# Reshaping a minibinder against a bacterial DUF2442 protein

The starting design is a 64-residue minibinder with three helices, set against a largely helical surface of a bacterial DUF2442 domain-containing protein.

Target sequence: MAKLISVSPLGKDKIYLKYDDELEGEYSLVKLMTKLEYKELLDETMFNSVSVCPKTNDVTWSNGNLICKNALHKQLELLQMARNIGLDLNKL

Starting design: MNEEELKKRFEKLKKKVAEILKDTDPELGDEWFDEIFKQILEEKGVEALEQFIKDLEDFIKKNE

The two are predicted to dock like this:
Amino acid sequence: MAKLISVSPLGKDKIYLKYDDELEGEYSLVKLMTKLEYKELLDETMFNSVSVCPKTNDVTWSNGNLICKNALHKQLELLQMARNIGLDLNKL
Amino acid sequence: MNEEELKKRFEKLKKKVAEILKDTDPELGDEWFDEIFKQILEEKGVEALEQFIKDLEDFIKKNE
Repeated sequence: MAKLISVSPLGKDKIYLKYDDELEGEYSLVKLMTKLEYKELLDETMFNSVSVCPKTNDVTWSNGNLICKNALHKQLELLQMARNIGLDLNKL
Repeated sequence: MNEEELKKRFEKLKKKVAEILKDTDPELGDEWFDEIFKQILEEKGVEALEQFIKDLEDFIKKNE
């Protein structure tokens, strides 16, 4: 139900997400980018084309690659839970 | 609850989260959760682990 407000590239393998329920943070795409369907994201220009799809509100790239906003929201919730207890997520 | 019982409970919840995320190619897989369990127990203790498990149950209930 939360709407994706913004997405931006962070380095070569992460995106930064903000939702209208104030959930926000980094999300790694390293595992996704090993898949054949998403290999074009290894190209910096393609990776940096990431945006919010105006029709579906999903994360999309100019080549038509797409990630469901609700799937990302669920994982960002889990990341926030780990941050709230004070774990260093970089050690994971 | 003792560490062994918490581990068994956590393993069940981990499977439920994997089911919730199955169609999304998640970055947060079994290895991530195994490391989370270990770090909470080592750095924060049993009570913090019990609270994280409760929060994970709430997450699952919200999303199943």

The binder's second and third helices cover a hydrophobic strip formed by target Leu78, Leu79, Met81, Ala82, Ile85, Leu87 and Leu92. The loop after its first helix lies against target Gln75 and the stretch from Tyr27 to Lys35.

All structures and binding outcomes here are computed, not measured. Each variant adds mutations to the incumbent, the best binder so far, and is compared with it.

## 1. p.Leu28Ile + p.Glu35Asp

Binder Leu28, in the loop, touches target Leu78 and Leu79 and makes a backbone hydrogen bond to Gln75. Glu35, in binder helix 2, meets target Leu92. What do these mutations do to binding?

Result: They leave predicted binding about unchanged, and the starting design stays. Ile28 keeps the same partners, while Asp35 has no steady contact, suggesting that the glutamate contributes little.

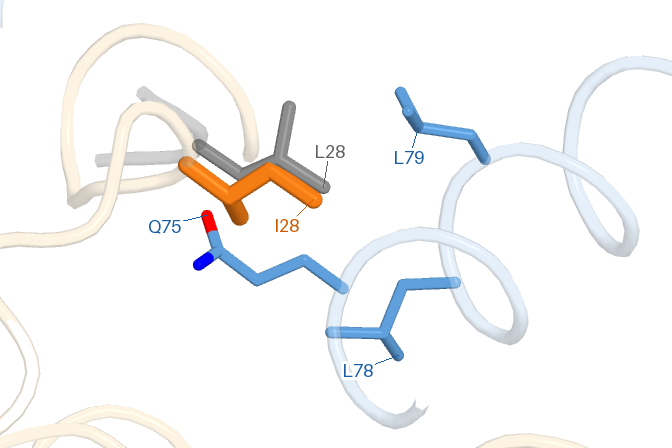
p.Leu28Ile beside target Gln75, Leu78 and Leu79, with the old side chain gray, the new one orange and target residues blue. The close-ups each come from a single predicted structure, whose polar contacts are dashed; the text follows the consensus of the predictions, so the two can differ.

## 2. p.Leu21Gln + p.Glu35Arg

Binder Leu21, in helix 1, rests against target Lys74 and Gln75, and binder Glu35 against target Leu92. Is the effect on affinity positive, negative or null?

Result: Positive, in the prediction, and this becomes the incumbent. Gln21 hydrogen-bonds to target Gln75, and Arg35 to the backbone of target Leu92. Trading simple contact for hydrogen bonds plausibly helps, though neither mutation can be credited alone.

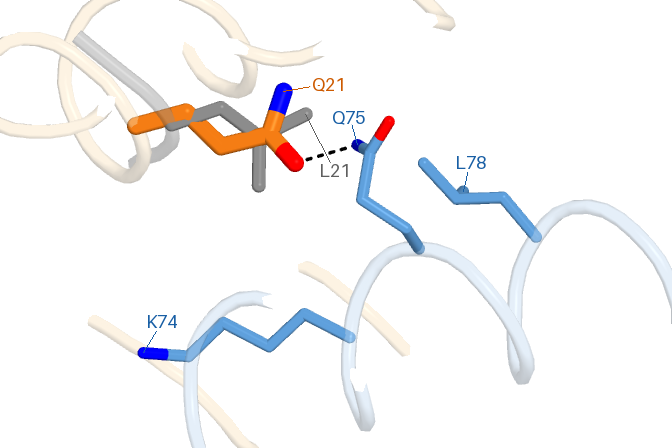
p.Leu21Gln beside target Lys74, Gln75 and Leu78.

## 3. p.Glu27Met + p.Ile40Tyr

Binder Glu27, in the loop, nestles against target Tyr27, Ser28, Leu29 and Lys31. It hydrogen-bonds to the target backbone at Lys31 and Leu32, while its own backbone bonds to target Tyr27 and Gln75. Binder Ile40, in helix 2, touches target Ile85 and Leu87. Should we expect weaker binding than the incumbent's?

Result: Yes, much weaker binding is expected. Met27 touches target Tyr27, Leu32 and Ile67 but keeps only the Gln75 hydrogen bond. Tyr40 retains isoleucine's partners. Methionine probably cannot replace a carboxylate facing backbone amides, and tyrosine's bulk may add to the cost.

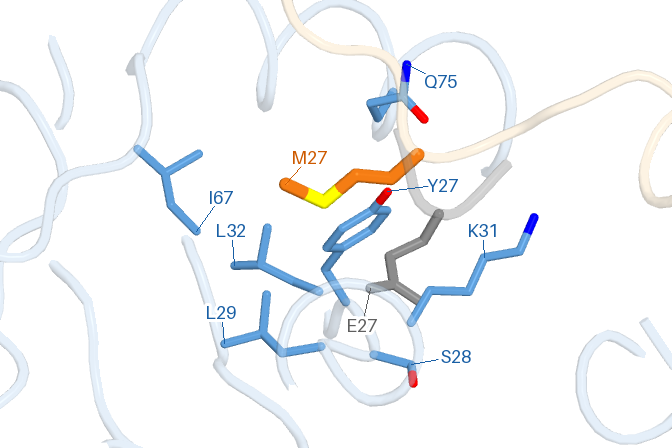
p.Glu27Met among target Tyr27, Lys31, Leu32, Ile67 and Gln75.

## 4. p.Gln39Phe + p.Phe52Met

Binder Gln39, in helix 2, contacts target Leu87 and Leu92. Phe52, in binder helix 3, covers target Met81 and Ile85. How does binding respond?

Result: Modelled binding is greatly impaired. Phe39 keeps only target Leu87, while Met52 reaches the same residues as before. A flexible chain may fill this patch less well than a flat ring, but either mutation could be responsible.

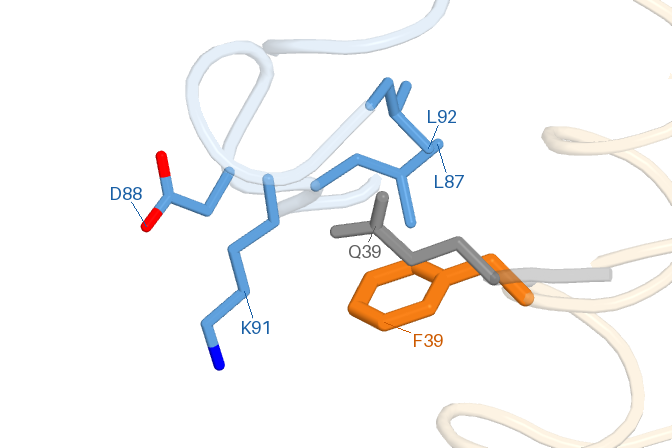
p.Gln39Phe near target Leu87, Asp88, Lys91 and Leu92.

## 5. p.Gln21Leu + p.Arg35Gln

Binder Gln21 and Arg35 hydrogen-bond to target Gln75 and the Leu92 backbone, respectively. Does affinity rise, fall or hold?

Result: Predicted affinity falls. Leu21 returns to target Lys74 and Gln75, and Gln35 only grazes target Leu92. Both hydrogen bonds disappear, supporting the idea that at least one is useful.

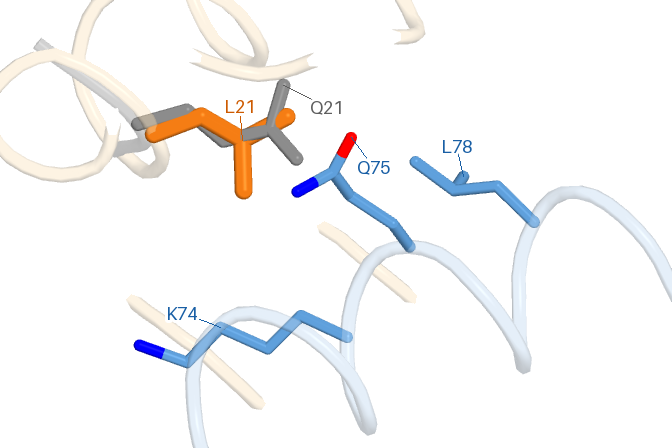
p.Gln21Leu beside target Lys74, Gln75 and Leu78.

## 6. p.Phe52His + p.Asp55Glu

In binder helix 3, Phe52 lies on target Met81 and Ile85, and Asp55 meets the same methionine. Would we anticipate a weaker binder?

Result: Yes, a far weaker one is predicted. His52 keeps the ring's partners, but Glu55 hardly reaches target Met81, and binder Leu56 loses it. A polar imidazole is probably a poor match for this greasy surface, although its effect is not isolated.

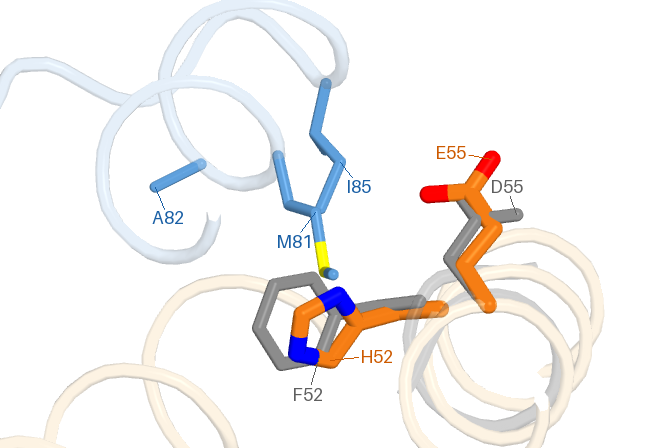
p.Phe52His + p.Asp55Glu facing target Met81, Ala82 and Ile85.

## 7. p.Glu27Ile + p.Glu43Asp

Binder Glu27 bonds to the target backbone at Lys31 and Leu32. Glu43, in binder helix 2, forms a salt bridge with target Lys91. What happens to binding?

Result: It is predicted to suffer badly. Ile27 touches target Tyr27 and Leu32 without hydrogen bonds, Asp43 has no steady partner, and binder Gln21 loses its bond to target Gln75. Again, hydrophobic contact seems a poor substitute for the loop's polar network.

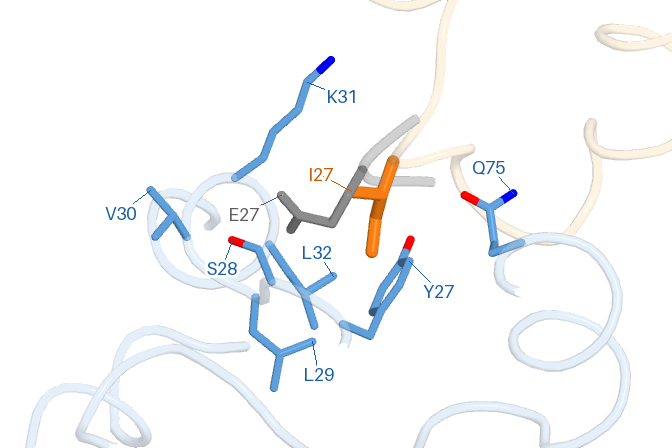
p.Glu27Ile beside the target's Tyr27 to Leu32 stretch and Gln75.

## 8. p.Ile40Val + p.Ala48Phe

Binder Ile40 sits against target Ile85 and Leu87, while Ala48, in binder helix 3, just brushes target Ile85. Is the effect positive, negative or null?

Result: Roughly null for computed affinity, so neither mutation is kept. Val40 holds both partners. Phe48 reaches target Ile85 as binder Gln51 loses it, perhaps an even exchange.

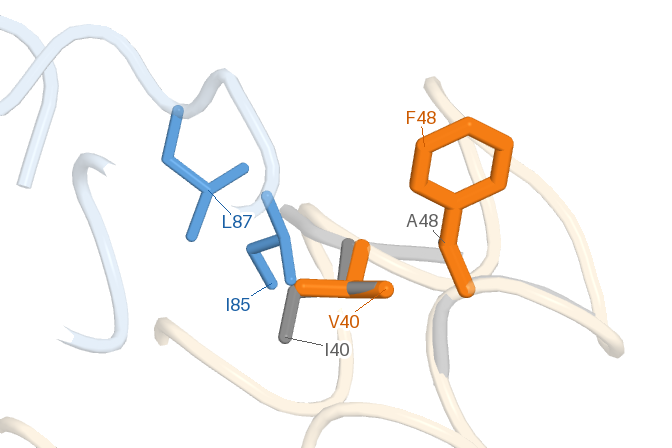
p.Ile40Val + p.Ala48Phe beside target Ile85 and Leu87.

## 9. p.Ile36Val + p.Phe59Trp

Binder Ile36, in helix 2, touches target Leu92. Phe59, in binder helix 3, lies across target Lys74, Glu77 and Leu78. Should this variant bind less well than the incumbent?

Result: No, better binding is expected, and both mutations carry forward. Trp59 keeps those partners, adds target Met81 and hydrogen-bonds to Glu77. Val36 touches target Leu87 as well as Leu92. The indole's broader face and NH donor offer a plausible explanation, though valine may share the credit.

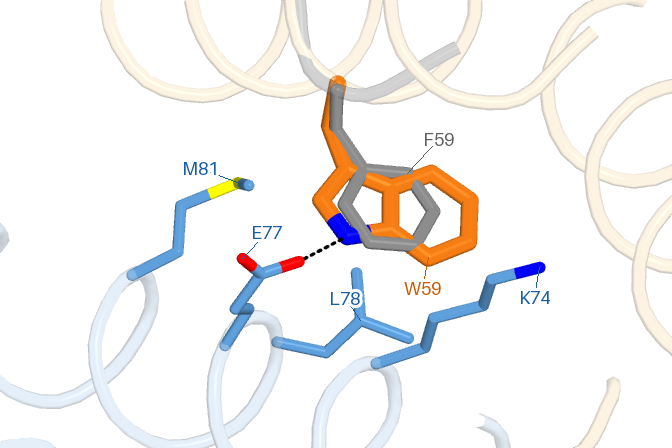
p.Phe59Trp against target Lys74, Glu77, Leu78 and Met81.

## 10. p.Asp25Ser + p.Glu27Gln

In the binder loop, Asp25 forms a salt bridge with target Lys35, and Glu27 bonds to the target backbone. What does removing both charges do?

Result: It impairs predicted binding. Ser25 hydrogen-bonds to target Lys35, but Gln27 merely skims target Gln75. Binder Pro26 now meets target Tyr27, Ile67 and Gln75. Since glutamine nearly matches glutamate in shape, the rearrangement suggests that charge matters in this loop.

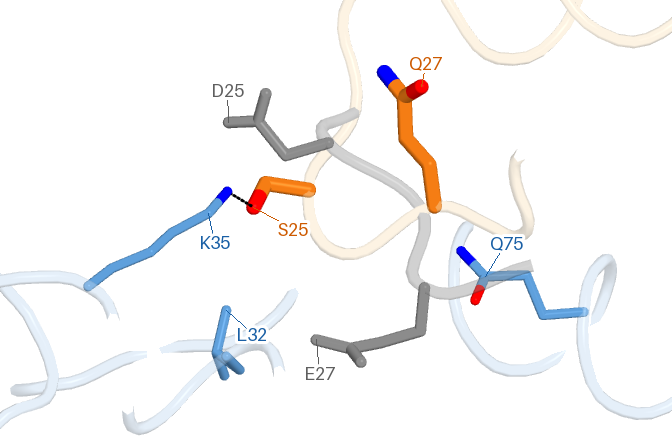
p.Asp25Ser + p.Glu27Gln near target Leu32, Lys35 and Gln75, with the old binder superimposed on the new pose.

## 11. p.Leu28Gln + p.Ile40Phe

Binder Leu28 contacts target Gln75, Leu78 and Leu79, and binder Ile40 contacts target Ile85 and Leu87. Which way does affinity move, if at all?

Result: Sharply down, in the prediction. Gln28 keeps only target Leu79, and binder positions 27 and 28 both lose their backbone bonds to target Gln75. Phe40 retains isoleucine's partners. A polar residue may unseat the loop, and the ring at 40 may also fit poorly.

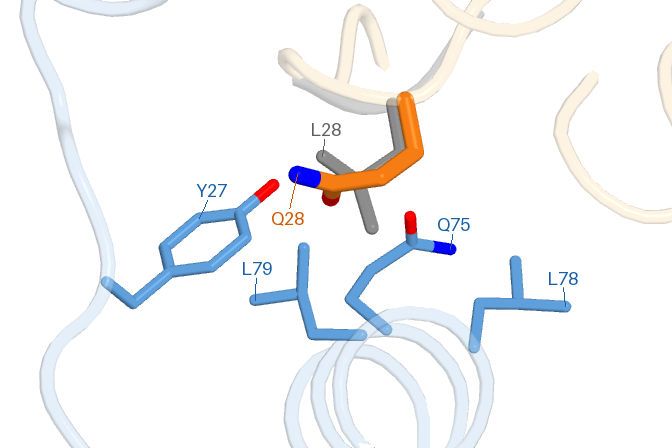
p.Leu28Gln among target Tyr27, Gln75, Leu78 and Leu79.

## 12. p.Glu27Ala + p.Phe52Ile

Binder Glu27 engages the target backbone at Lys31 and Leu32, while binder Phe52 covers target Met81, Ala82 and Ile85. Is weaker binding to be expected?

Result: Yes, far weaker binding is predicted. Ala27 scarcely reaches target Tyr27 and Gln75, and Ile52 loses target Ala82. The missing carboxylate and the missing ring could both contribute.

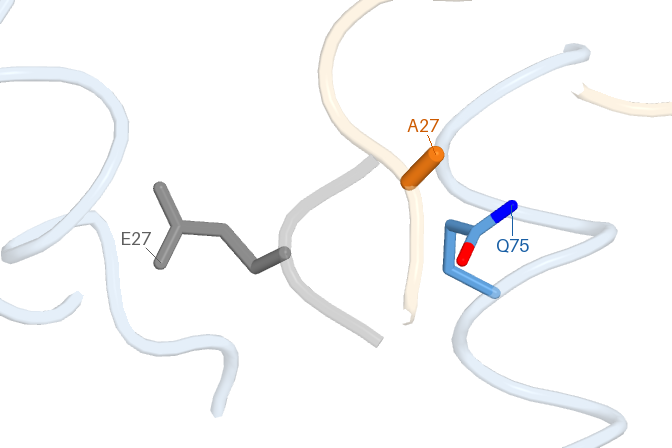
p.Glu27Ala near target Gln75, with the old binder superimposed on the new pose.

## 13. p.Phe33Tyr + p.Ala48Leu

Binder Phe33, in helix 2, leans on target Leu78, and binder Ala48 lightly brushes target Ile85. How do these mutations affect binding?

Result: They weaken modelled binding. Leu48 gains contact with target Ile85, but Tyr33 nearly loses target Leu78. Binder Asp25 also loses its salt bridge to target Lys35. The added hydroxyl may disturb packing, though the contacts do not explain the change in the loop.

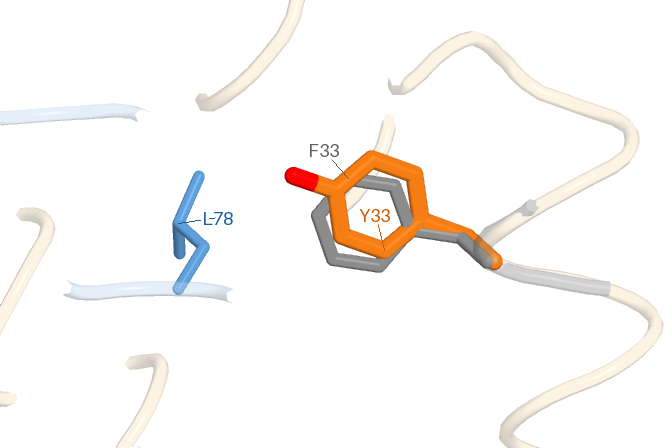
p.Phe33Tyr beside target Leu78.

## 14. p.Ile40Tyr + p.Trp59Phe

Binder Ile40 touches target Ile85 and Leu87. Binder Trp59 spans target Lys74, Glu77, Leu78 and Met81, hydrogen-bonding to Glu77. Is the effect favorable, unfavorable or neutral?

Result: Strongly unfavorable for predicted affinity. Both new residues keep the same neighbors, but Phe59 cannot donate the hydrogen bond. That loss probably matters, and an aromatic residue at binder position 40 once more accompanies a large drop.

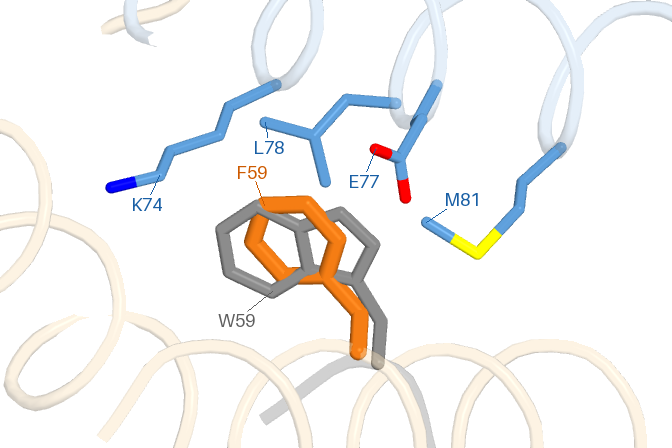
p.Trp59Phe against target Lys74, Glu77, Leu78 and Met81.

## 15. p.Pro26Gly + p.Leu28Val

In the binder loop, Pro26 only grazes target Tyr27, Lys31 and Gln75, while binder Leu28 sits against target Gln75, Leu78 and Leu79. Would we anticipate a loss of binding?

Result: No, comparable binding is predicted, and the incumbent stays. Gly26 remains peripheral, and Val28 preserves leucine's contacts, including the backbone bond to target Gln75. Position 28 appears to need aliphatic character more than an exact shape.

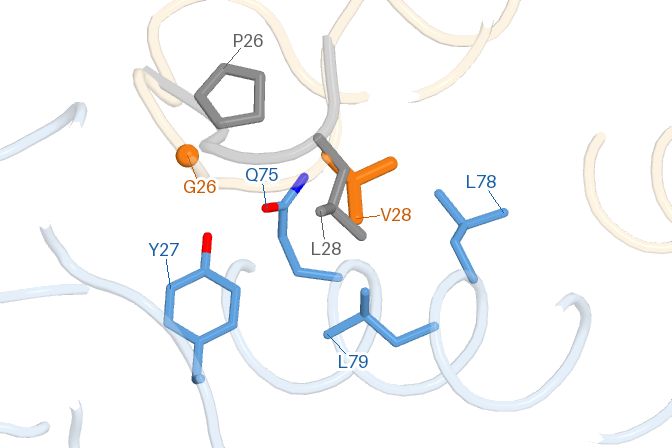
p.Pro26Gly + p.Leu28Val near target Tyr27, Gln75, Leu78 and Leu79.

## 16. p.Trp32Tyr + p.Ala48Arg

Binder Trp32, in helix 2, bridges target Leu78, Leu79, Ala82 and Leu92. Binder Ala48 sits at the fringe of target Ile85. What do these mutations do to binding?

Result: They reduce computed binding. Tyr32 keeps target Leu79 and Leu92 and hydrogen-bonds to the Leu78 backbone, but loses Ala82. Arg48 contacts target Ile85. The smaller ring may cover too little, or the charge may be unwelcome beside isoleucine.

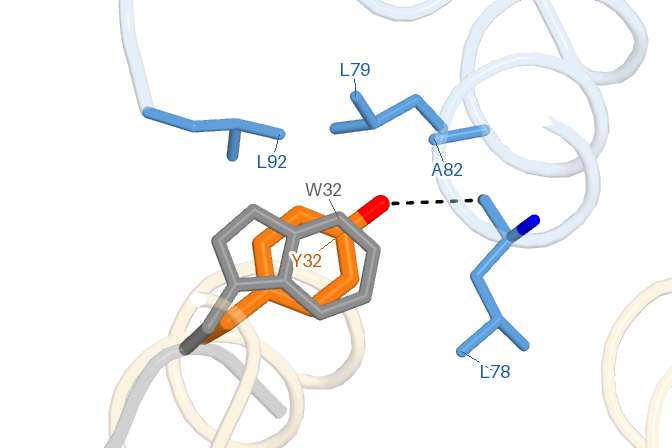
p.Trp32Tyr among target Leu78, Leu79, Ala82 and Leu92.

## 17. p.Asp25Asn + p.Ile40Val

Binder Asp25 pairs with the charge of target Lys35, and binder Ile40 meets target Ile85 and Leu87. Is the effect positive, negative or null?

Result: About null in the prediction, so the incumbent stands. Asn25 touches target Leu32 and Lys35 without the salt bridge, and Val40 keeps both partners. The bridge may be dispensable, or offset by a new one between binder Glu31 and target Lys31.

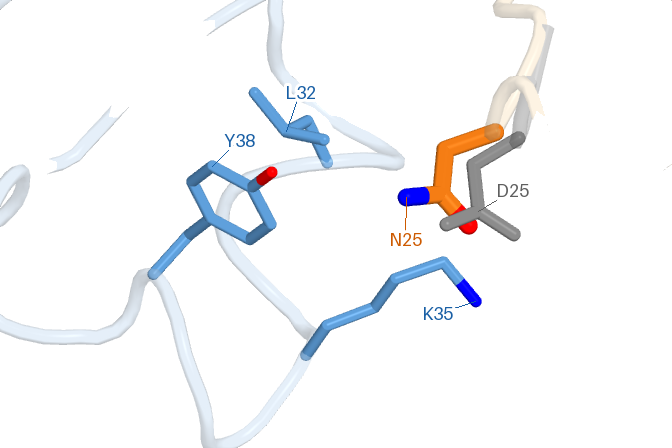
p.Asp25Asn beside target Leu32, Lys35 and Tyr38.

## The final design

The best design is variant 9, carrying p.Leu21Gln + p.Glu35Arg + p.Ile36Val + p.Phe59Trp. It is predicted to bind far better than the start, and its interface is modelled with confidence.

Final sequence: MNEEELKKRFEKLKKKVAEIQKDTDPELGDEWFDRVFKQILEEKGVEALEQFIKDLEDWIKKNE

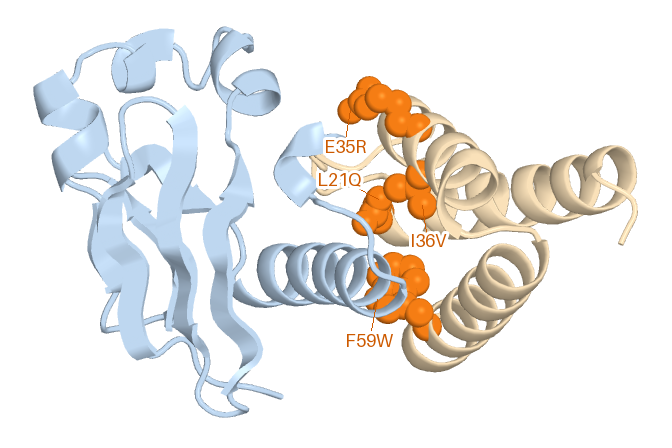
The final complex, with the target pale blue, the binder pale orange and side chains that differ from the start as orange spheres.

## What this target wants

Because the mutations come in pairs, preferences at single positions are inferences.

In the binder loop, the predictions favor Glu27, whose carboxylate meets the target backbone at Lys31 and Leu32. Every variant replacing it fares worse, even with glutamine. Binder position 28 suits leucine, isoleucine or valine against target Leu78 and Leu79.

Along the target's hydrophobic strip, they favor binder Trp32, Phe33 and Phe52, with compact aliphatic residues nearby: valine at 36 and isoleucine or valine at 40. At the strip's edges, they favor hydrogen bonding: binder Gln21 to target Gln75, binder Arg35 to the target Leu92 backbone, and binder Trp59 to target Glu77.

The predictions argue against losing the binder's carboxylate at 27, putting glutamine at 28 or an aromatic ring at 40, and replacing Phe52. Tyrosine at 32 or 33 also looks unfavorable, and larger side chains at 48 add contact with no predicted benefit.